A nanobody against a thioredoxin-like protein from Paenibacillaceae

The target was a thioredoxin-like fold domain-containing protein from the bacterial family Paenibacillaceae. The site consisted mainly of a helix and nearby loops, with two phenylalanines among small hydrophobic and polar residues. All structures and outcomes here were computed, and none was measured in an assay.

The target sequence was: MLIEVVSAGPGCSICQKALKLVKQVAVEFPQIEIRELHVVEQFERLQELNIFSAGAILINGKAEFGSLPSLPKLRDRVFELLN

The starting nanobody was: QVQLVESGGGLVQPGGSLRLSCVASGFTTSDIIFSIEGWFRQAPGKEREGLSRILVGRRIKTSYSDSVKGRFTISRDNAKNTVYLQMNSLKPEDTAVYYCARMVFGPEDNSLQDYWGQGTQVTVSS

Folding the sequences together gives this model.
């Protein structure tokens, strides 16, 4: 399972919060790979994916959250998608 | 207060042209590190479609969806803080409400934020 976080890099506090949240869930699910989608570096890909949300979280290439979810909500969605 | 306002929509015949404008106000332009500004459309019963975006920062980049590439052109007037969408060779399938949006990274919140306009109707009909 690939989880991607839309980010503006280390200086983006909301983006770092989203990454921390995804990393916490990934402790419970060793098959999770985590990547950052930097809005500048991935400019073309974000157009192709039709994504224009600050702090969006993608799971297997699909936007699942357009804003920062709670930890239980993210964990439950990940569990649902793995089963 | 941050505000995006679209204008330039209307009724046009197939093969015609329109130029949409999106004026931004309430931004502190001297403090913005970068912005990504884009055009979107939504027809009744369809998902919102991203048409084009422009990166405004140290680098300038543009990108287009395959559905509009070659027909639509995004551009920006920095002095007016305005983004444009030039739409040529319009088709009935281009009928939708058109929105501008801006994703901003700056020092105010030290976060990535997105803002949306209210939309302007474009109707392509004979």
């Amino acid at each position: 399972m690939l989880i991607e976080v839309v980010s503006a890099g280390p200086g983006c506090s909301i983006c770092q919060k989203a990454l921390k949240l995804v990393k916490q869930v990934a402790v419970e699910f060793p098959q999770i790979e985590i990547r950052e989608l930097h809005v500048v570096e991935q400019f073309e890909r974000l157009q192709e994916l039709n994504i224009f949300s600050a702090g969006a979280i993608l799971i297997n290439g699909k936007a699942e959250f357009g804003s920062l979810p709670s930890l239980p909500k993210l964990r439950d969605r990940v569990f649902e998608l793995l089963n | 207060q941050v505000q995006l306002v679209e204008s330039g929509g209307g009724l046009v015949q197939p093969g015609g042209s329109l130029r949409l404008s999106c004026v931004a106000s309430g931004f502190t332009t001297s403090d913005i590190i970068f912005s990504i500004e884009g055009w979107f459309r939504q027809a009744p019963g369809k998902e919102r479609e991203g048409l084009s975006r422009i990166l405004v920062g140290r680098r300038i980049k543009t990108s287009y969806s395959d559905s509009v590439k070659g027909r639509f052109t995004i551009s920006r007037d920095n002095a007016k803080n305005t983004v444009y969408l030039q739409m040529n060779s319009l088709k009935p399938e281009d009928t939708a409400v058109y929105y501008c949006a801006r994703m901003v990274f700056g020092p105010e919140d030290n976060s990535l934020q997105d803002y949306w306009g209210q939309g302007t109707q474009v109707t392509v009909s004979s």

Numbering ran sequentially along each chain and followed no antibody scheme. In the starting model, the binder's CDR2 lay against target Phe43, while CDR3 and several framework residues gathered around target Phe52. CDR1 covered target Val39 and Val40, and CDR3 also reached the stretch from target Ala8 to Ser13. Every substitution was in the binder, and each mutant was built from and compared with the best design so far, called the reference.

The first mutant combined Ile54 to Leu with Leu112 to Phe. Ile54, in CDR2, only grazed target Phe43, while Leu112, in CDR3, rested against target Ala8 and Ala54. Predicted affinity was essentially unchanged, and the start remained the reference. The new ring reached target Cys12 as binder Phe105 lost it, so one contact may simply have replaced another.

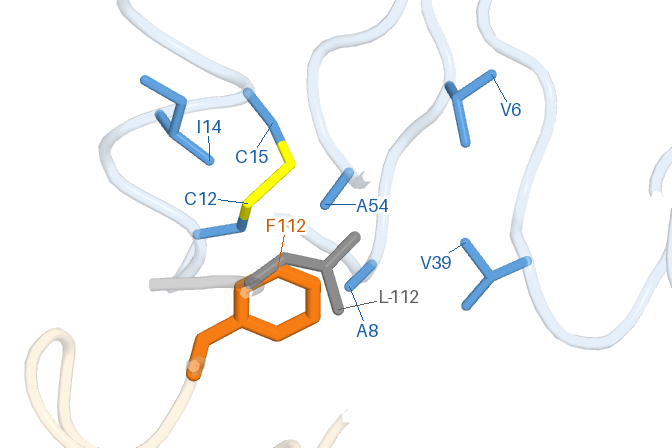
Leu112 to Phe near target Ala8, Cys12 and Ala54, with the old side chain gray, the new one orange and target residues blue. Each close-up shows one of several predicted models, with close polar atoms joined by dashes; only those that persist from model to model count as bonds in the text.

Next came Gly38 to Phe in CDR1 with Arg53 to Phe in CDR2. Gly38 hardly reached target Phe52. Arg53 lay against target Phe43, Gln47 and Phe52, and hydrogen-bonded to Gln47 and the backbone of Leu46 and Ile51. Predicted affinity decreased sharply, and no reliable binding pose emerged. Phenylalanine cannot supply those hydrogen bonds, and a ring in place of glycine may have crowded the interface.

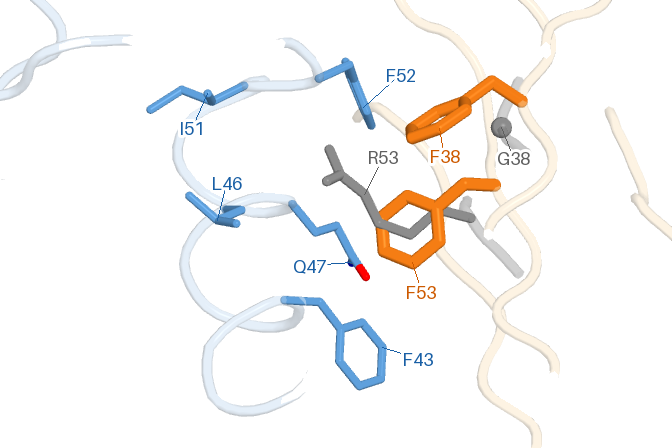
Arg53 to Phe and Gly38 to Phe, with target Phe43, Gln47 and Phe52.

Ile36 to Ala was paired with Asp114 to Gln. Ile36, in CDR1, contacted target Val39, Phe43 and Phe52, while Asp114, in CDR3, skimmed target Phe52, Ser53 and Ala54. The result was a large decrease in predicted affinity. The binder could not be placed with confidence, perhaps because alanine left a hollow between three hydrophobic target residues, although neither substitution was tested alone.

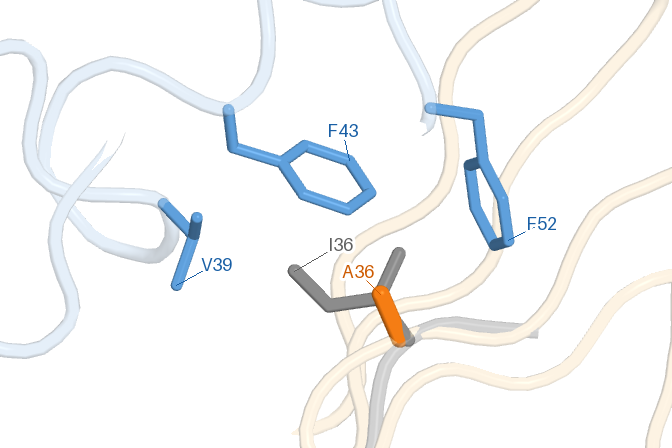
Ile36 to Ala, laid onto the reference pose beside target Val39, Phe43 and Phe52.

Asp114 to Glu then lengthened that same acidic residue at the fringe of target Phe52, Ser53 and Ala54. Predicted affinity increased, and this mutant became the reference. Glu114 settled against target Phe52 and hydrogen-bonded to Ser53. The extra methylene probably let the carboxylate reach the serine while offering more surface to the ring.

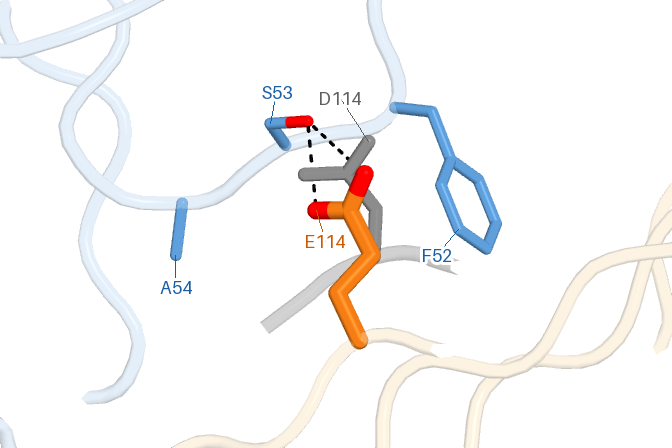
Asp114 to Glu beside target Phe52, Ser53 and Ala54.

The following mutant carried Lys61 to Ile and Leu112 to Trp. Lys61, in CDR2, lay along target Phe43, and Leu112 now only brushed target Ala8, Ile14 and Ala54. Predicted affinity decreased. Ile61 still met target Phe43 and Trp112 pressed on Ala8 and Ala54, but binder Met103 lost target Val39. The bulky indole may have disturbed nearby packing, though losing the lysine could also have mattered.

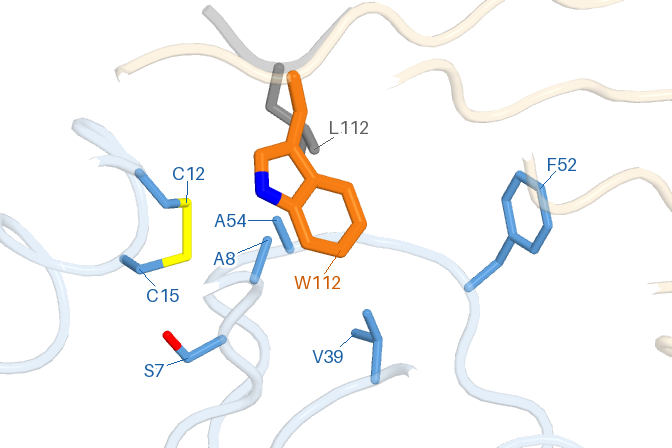
Leu112 to Trp among target Ala8, Cys12, Val39 and Ala54.

Arg53 to Thr came with Arg102 to Lys. In this reference, Arg53 contacted target Phe43, Leu46 and Gln47 and bonded to Gln47 and the Ile51 backbone, while Arg102, in CDR3, scarcely met target Phe52. Predicted affinity decreased greatly. Threonine kept the Phe43 contact and the Gln47 bond but was apparently too short to reach Ile51. Binder Glu114 also lost target Phe52, and new contacts from binder Phe34 and Trp116 did not compensate.

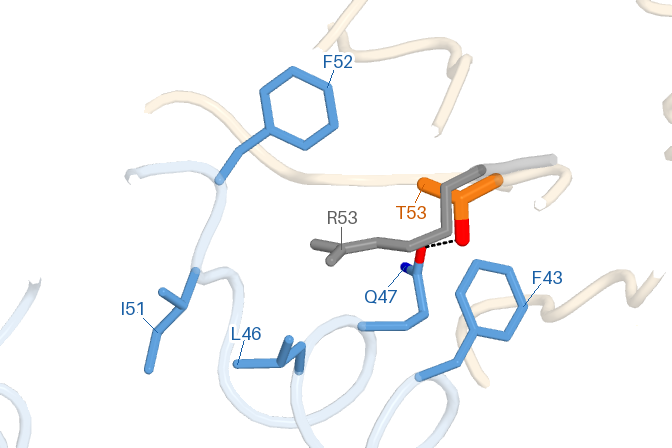
Arg53 to Thr with target Phe43, Leu46, Gln47 and Ile51.

Arg53 to Lys, on its own, replaced the same link to target Gln47 and Ile51. There was a steep decrease in predicted affinity, and no dependable pose. Positive charge was evidently not enough. Arginine's flat guanidinium group can donate hydrogen bonds to well-separated partners, an arrangement that lysine's single amine probably could not reproduce.

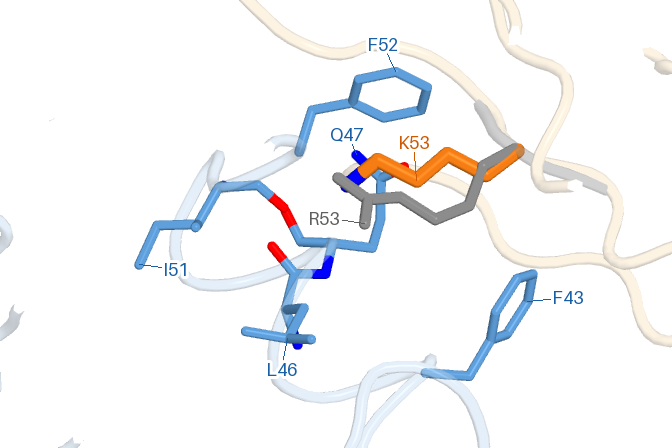
Arg53 to Lys, laid onto the reference pose near target Phe43, Gln47 and Ile51.

In CDR3, Ser111 to Asp was combined with Leu112 to Val. The serine had no lasting target contact, and the leucine sat loosely by target Ala8, Ile14 and Ala54. Predicted affinity increased, so both substitutions joined Glu114 in the reference. Asp111 met target Cys12 and Ser13, bonding to both the backbone and side chain of Ser13, while Val112 fitted against target Ala8 and Cys12. A carboxylate suits backbone amide and hydroxyl donors, and valine may have nested more closely, so either could have contributed.

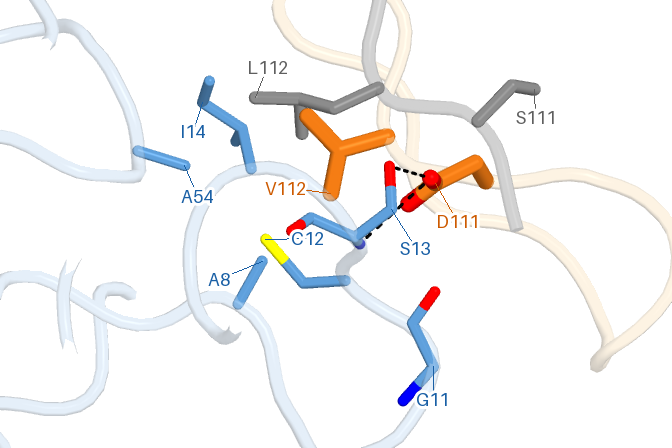
Ser111 to Asp and Leu112 to Val beside target Ala8, Cys12 and Ser13.

Ile54 to Glu and Arg102 to Ala changed residues that only grazed target Phe43 and Phe52, respectively. Predicted affinity decreased markedly. Both new residues stayed peripheral. Binder Asp111 lost its packing against target Cys12, as did Glu114 against target Ser53, while binder Ile36 and Arg53 gained contacts. These mixed shifts did not explain so large a loss, which may have involved loop shape or charge.

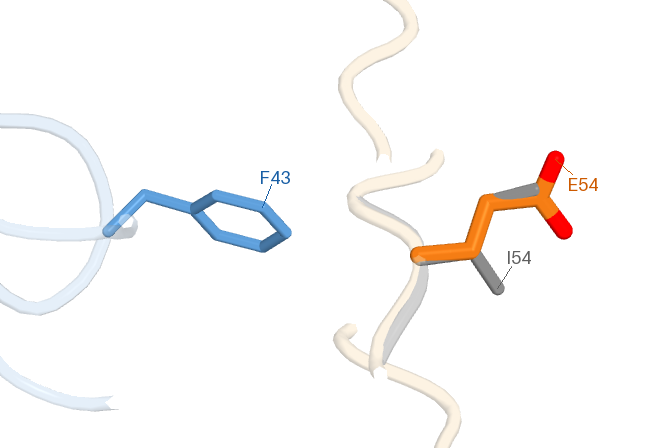
Ile54 to Glu near target Phe43.

Met103 to Leu altered a CDR3 residue lying across target Val39, Phe52 and Ala54. Predicted affinity held about level, and methionine was retained. Leucine kept Val39 and Phe52, suggesting that a hydrophobic side chain of similar size could do much the same job.

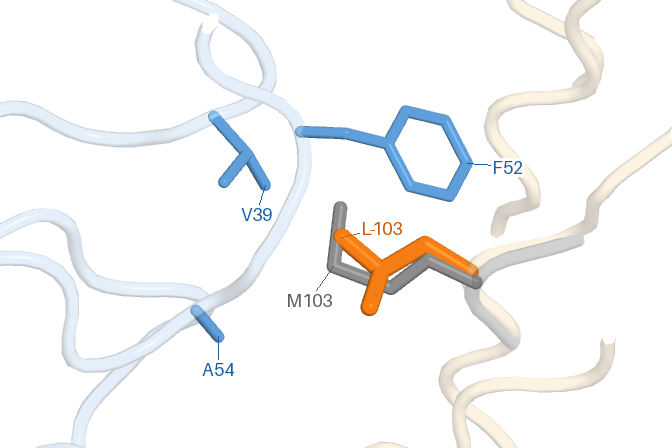
Met103 to Leu with target Val39, Phe52 and Ala54.

In CDR2, Leu55 to Trp accompanied Thr62 to Leu. Leu55 rested on target Val40 and Phe43, and Thr62 was at the edge of Phe43. This time predicted affinity decreased. The new residues had the same partners as the old, so the contacts offered no clear explanation beyond added bulk finding nothing new to touch.

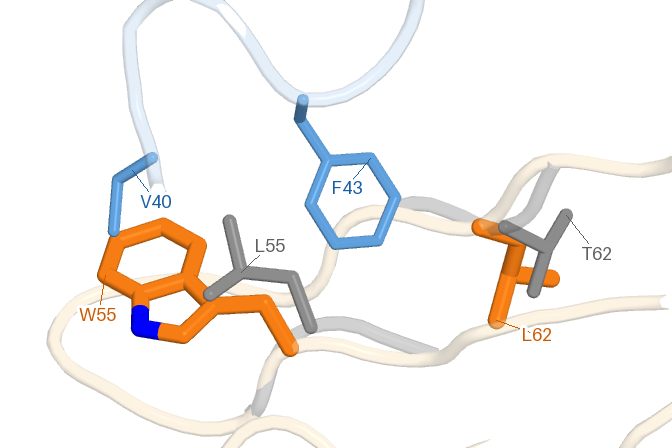
Leu55 to Trp and Thr62 to Leu beside target Val40 and Phe43.

Glu37 to Val changed a CDR1 residue with no persistent target contact. Predicted affinity hardly moved, and the reference stood. Valine just brushed target Phe52, and binder Arg53 picked up packing and a backbone bond with target Leu46, to no evident benefit.

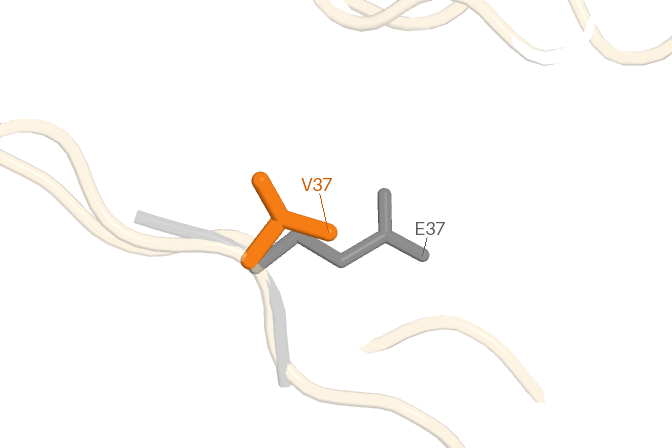
Glu37 to Val, with no target residue close enough to be drawn.

Another mutant joined Arg53 to Lys with Leu55 to Val. Arg53 touched target Phe43, Gln47 and Phe52 and bonded to Gln47 and Ile51, while Leu55 covered target Val40 and Phe43. A large decrease in predicted affinity followed. Lysine kept the packing but made neither hydrogen bond, valine lost Val40, and several CDR3 contacts loosened despite new bonds from binder Lys61 and Ser63. Given its earlier result alone, lysine probably accounted for much of the loss.

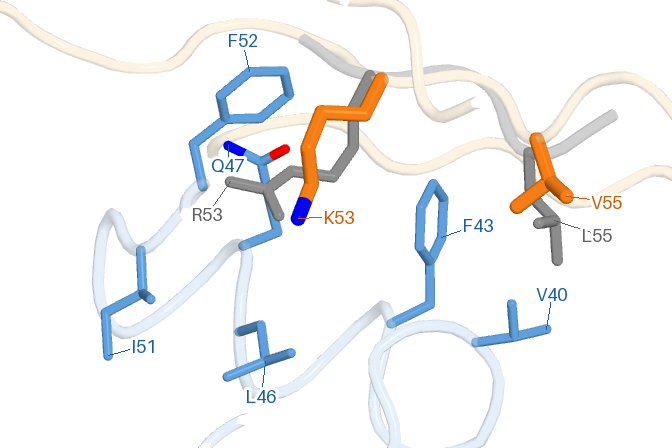
Arg53 to Lys and Leu55 to Val with target Val40, Phe43, Gln47 and Ile51.

Phe34 to Thr was tried with Ile54 to Thr. Phe34, in CDR1, lay on target Ala8, Val39 and Val40, and Ile54 skimmed target Phe43. Predicted affinity stayed about the same, and neither substitution was kept. Thr34 made no stable contact and binder Asp111 slipped off target Cys12, but binder Arg53 and Lys61 gained bonds to the target backbone. Either the ring contributed little or those gains offset its removal.

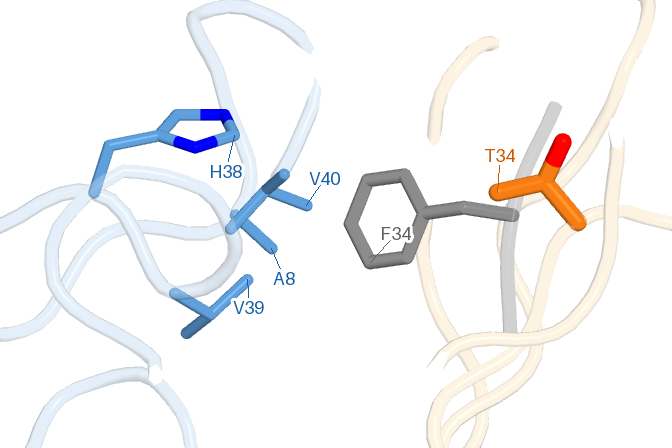
Phe34 to Thr near target Ala8, Val39 and Val40.

Arg53 to Phe was then coupled with Glu114 to Ile. Arg53 bonded to target Gln47 and Ile51, while Glu114 lay against target Phe52 and bonded to Ser53. Predicted affinity decreased substantially. The pose shifted, leaving binder Phe53 on target Phe43 and Ile114 on target Phe52, and framework backbone bonds to target Gln47 and Asn50 were lost. The polar side chains had probably helped hold the binder in register.

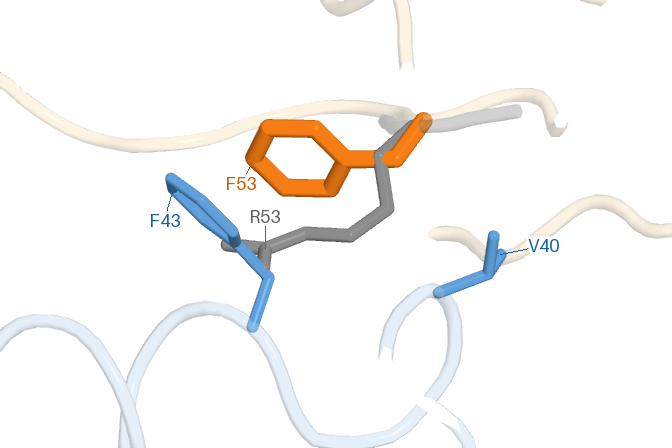
Arg53 to Phe near target Val40 and Phe43, with the old binder laid onto the new pose.

Arg102 to Phe exchanged a residue on the margin of target Phe52. There was no appreciable change in predicted affinity, and the reference was kept. The ring remained just as marginal, which suggested that this position did not need a positive charge.

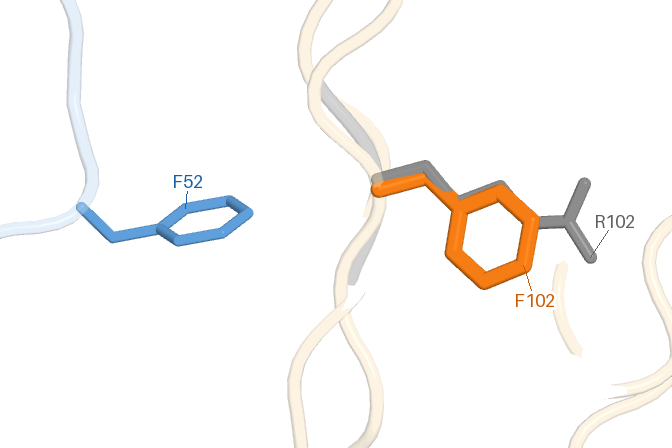
Arg102 to Phe near target Phe52.

Arg53 to Ile and Asp111 to Arg replaced the hydrogen-bond partners of target Gln47 and Ile51 on one side of the site and target Ser13 on the other. Predicted affinity decreased heavily. In a shifted pose, Ile53 lay on target Val39, Val40 and Phe43, Arg111 only grazed target Ile14, and binder Val112 lost target Ala8 and Cys12. Removing both polar anchors probably let the binder slide.

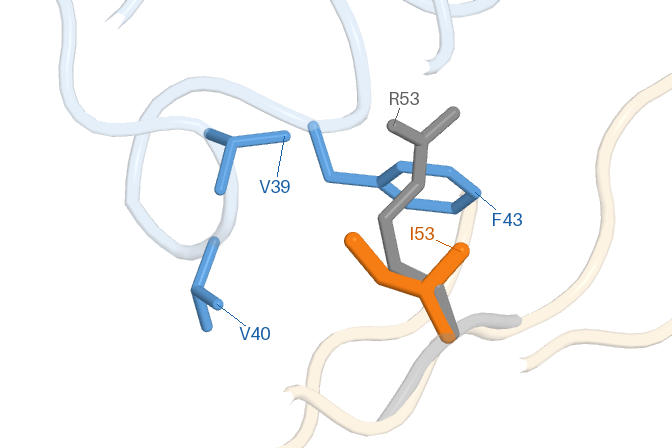
Arg53 to Ile near target Val39, Val40 and Phe43, with the old binder laid onto the new pose.

Ile33 to Arg in CDR1 came with Phe105 to Val in CDR3. Ile33 had no regular target partner, and Phe105 by now only brushed target Ala8. Predicted affinity increased, making this mutant the reference. Neither new residue engaged the target more than before, while binder Arg53 gained target Leu46 and Asp111 lost target Cys12. The contacts did not explain the gain or show which substitution produced it.

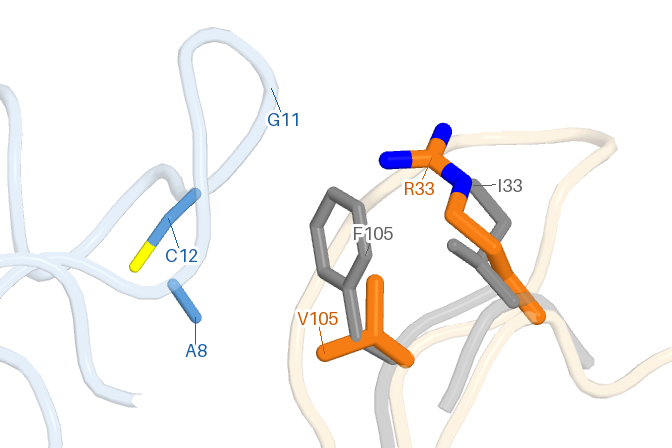
Phe105 to Val and Ile33 to Arg, with target Ala8, Gly11 and Cys12.

Met103 to Gly changed a residue that now spanned target Val39, Phe52, Ser53 and Ala54. Predicted affinity decreased. Glycine kept only a faint contact with Phe52. Since leucine had been tolerated, the likely cause was lost hydrophobic filling, perhaps with added loop flexibility.

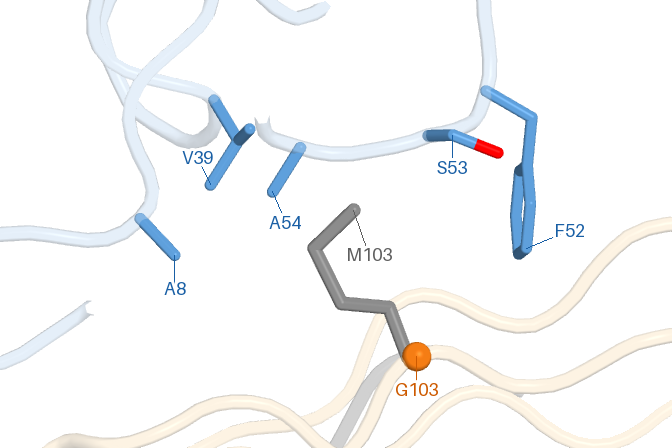
Met103 to Gly among target Val39, Phe52, Ser53 and Ala54.

The best design therefore carried Ile33 to Arg, Phe105 to Val, Ser111 to Asp, Leu112 to Val and Asp114 to Glu. Its predicted affinity had increased greatly over the start, and its interface was modelled with confidence.

Its sequence was: QVQLVESGGGLVQPGGSLRLSCVASGFTTSDIRFSIEGWFRQAPGKEREGLSRILVGRRIKTSYSDSVKGRFTISRDNAKNTVYLQMNSLKPEDTAVYYCARMVVGPEDNDVQEYWGQGTQVTVSS

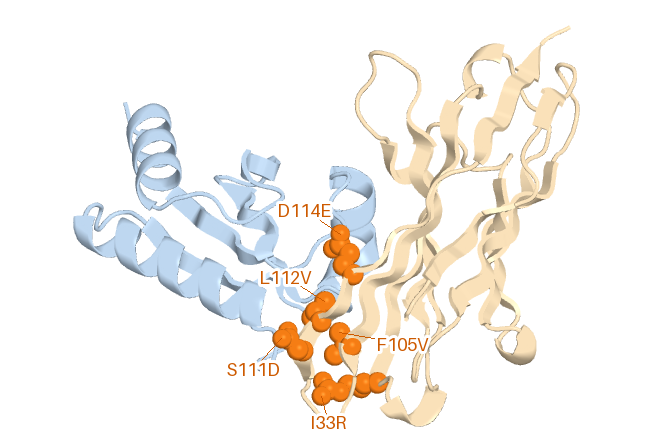
The final complex, with the target pale blue, the binder pale orange and side chains that differ from the start as orange spheres.

Overall, the predictions favored a binder that covered target Val39, Val40, Phe43 and Phe52 with hydrophobic side chains and fixed that cover with hydrogen bonds. The clearest preference was for arginine at binder position 53, linking target Gln47 to the Ile51 backbone. Glutamate was favored over aspartate at 114, where it reached target Ser53, and methionine or leucine suited 103. Binder Asp111 and Val112 were favored as a pair against target Ala8, Cys12 and Ser13, as were binder Arg33 and Val105 for reasons that stayed unclear. The binder's framework, left unchanged, added Phe40 against target Phe52 and backbone bonds to target Gln47 and Asn50.

The predictions disfavored every replacement tried for binder Arg53, even lysine, as well as glycine at 103. With less certainty, because the substitutions came in pairs, they also argued for keeping medium-sized aliphatic side chains at 36 and 55, and for avoiding tryptophan at 112, phenylalanine at 38, and glutamate at 54 together with alanine at 102.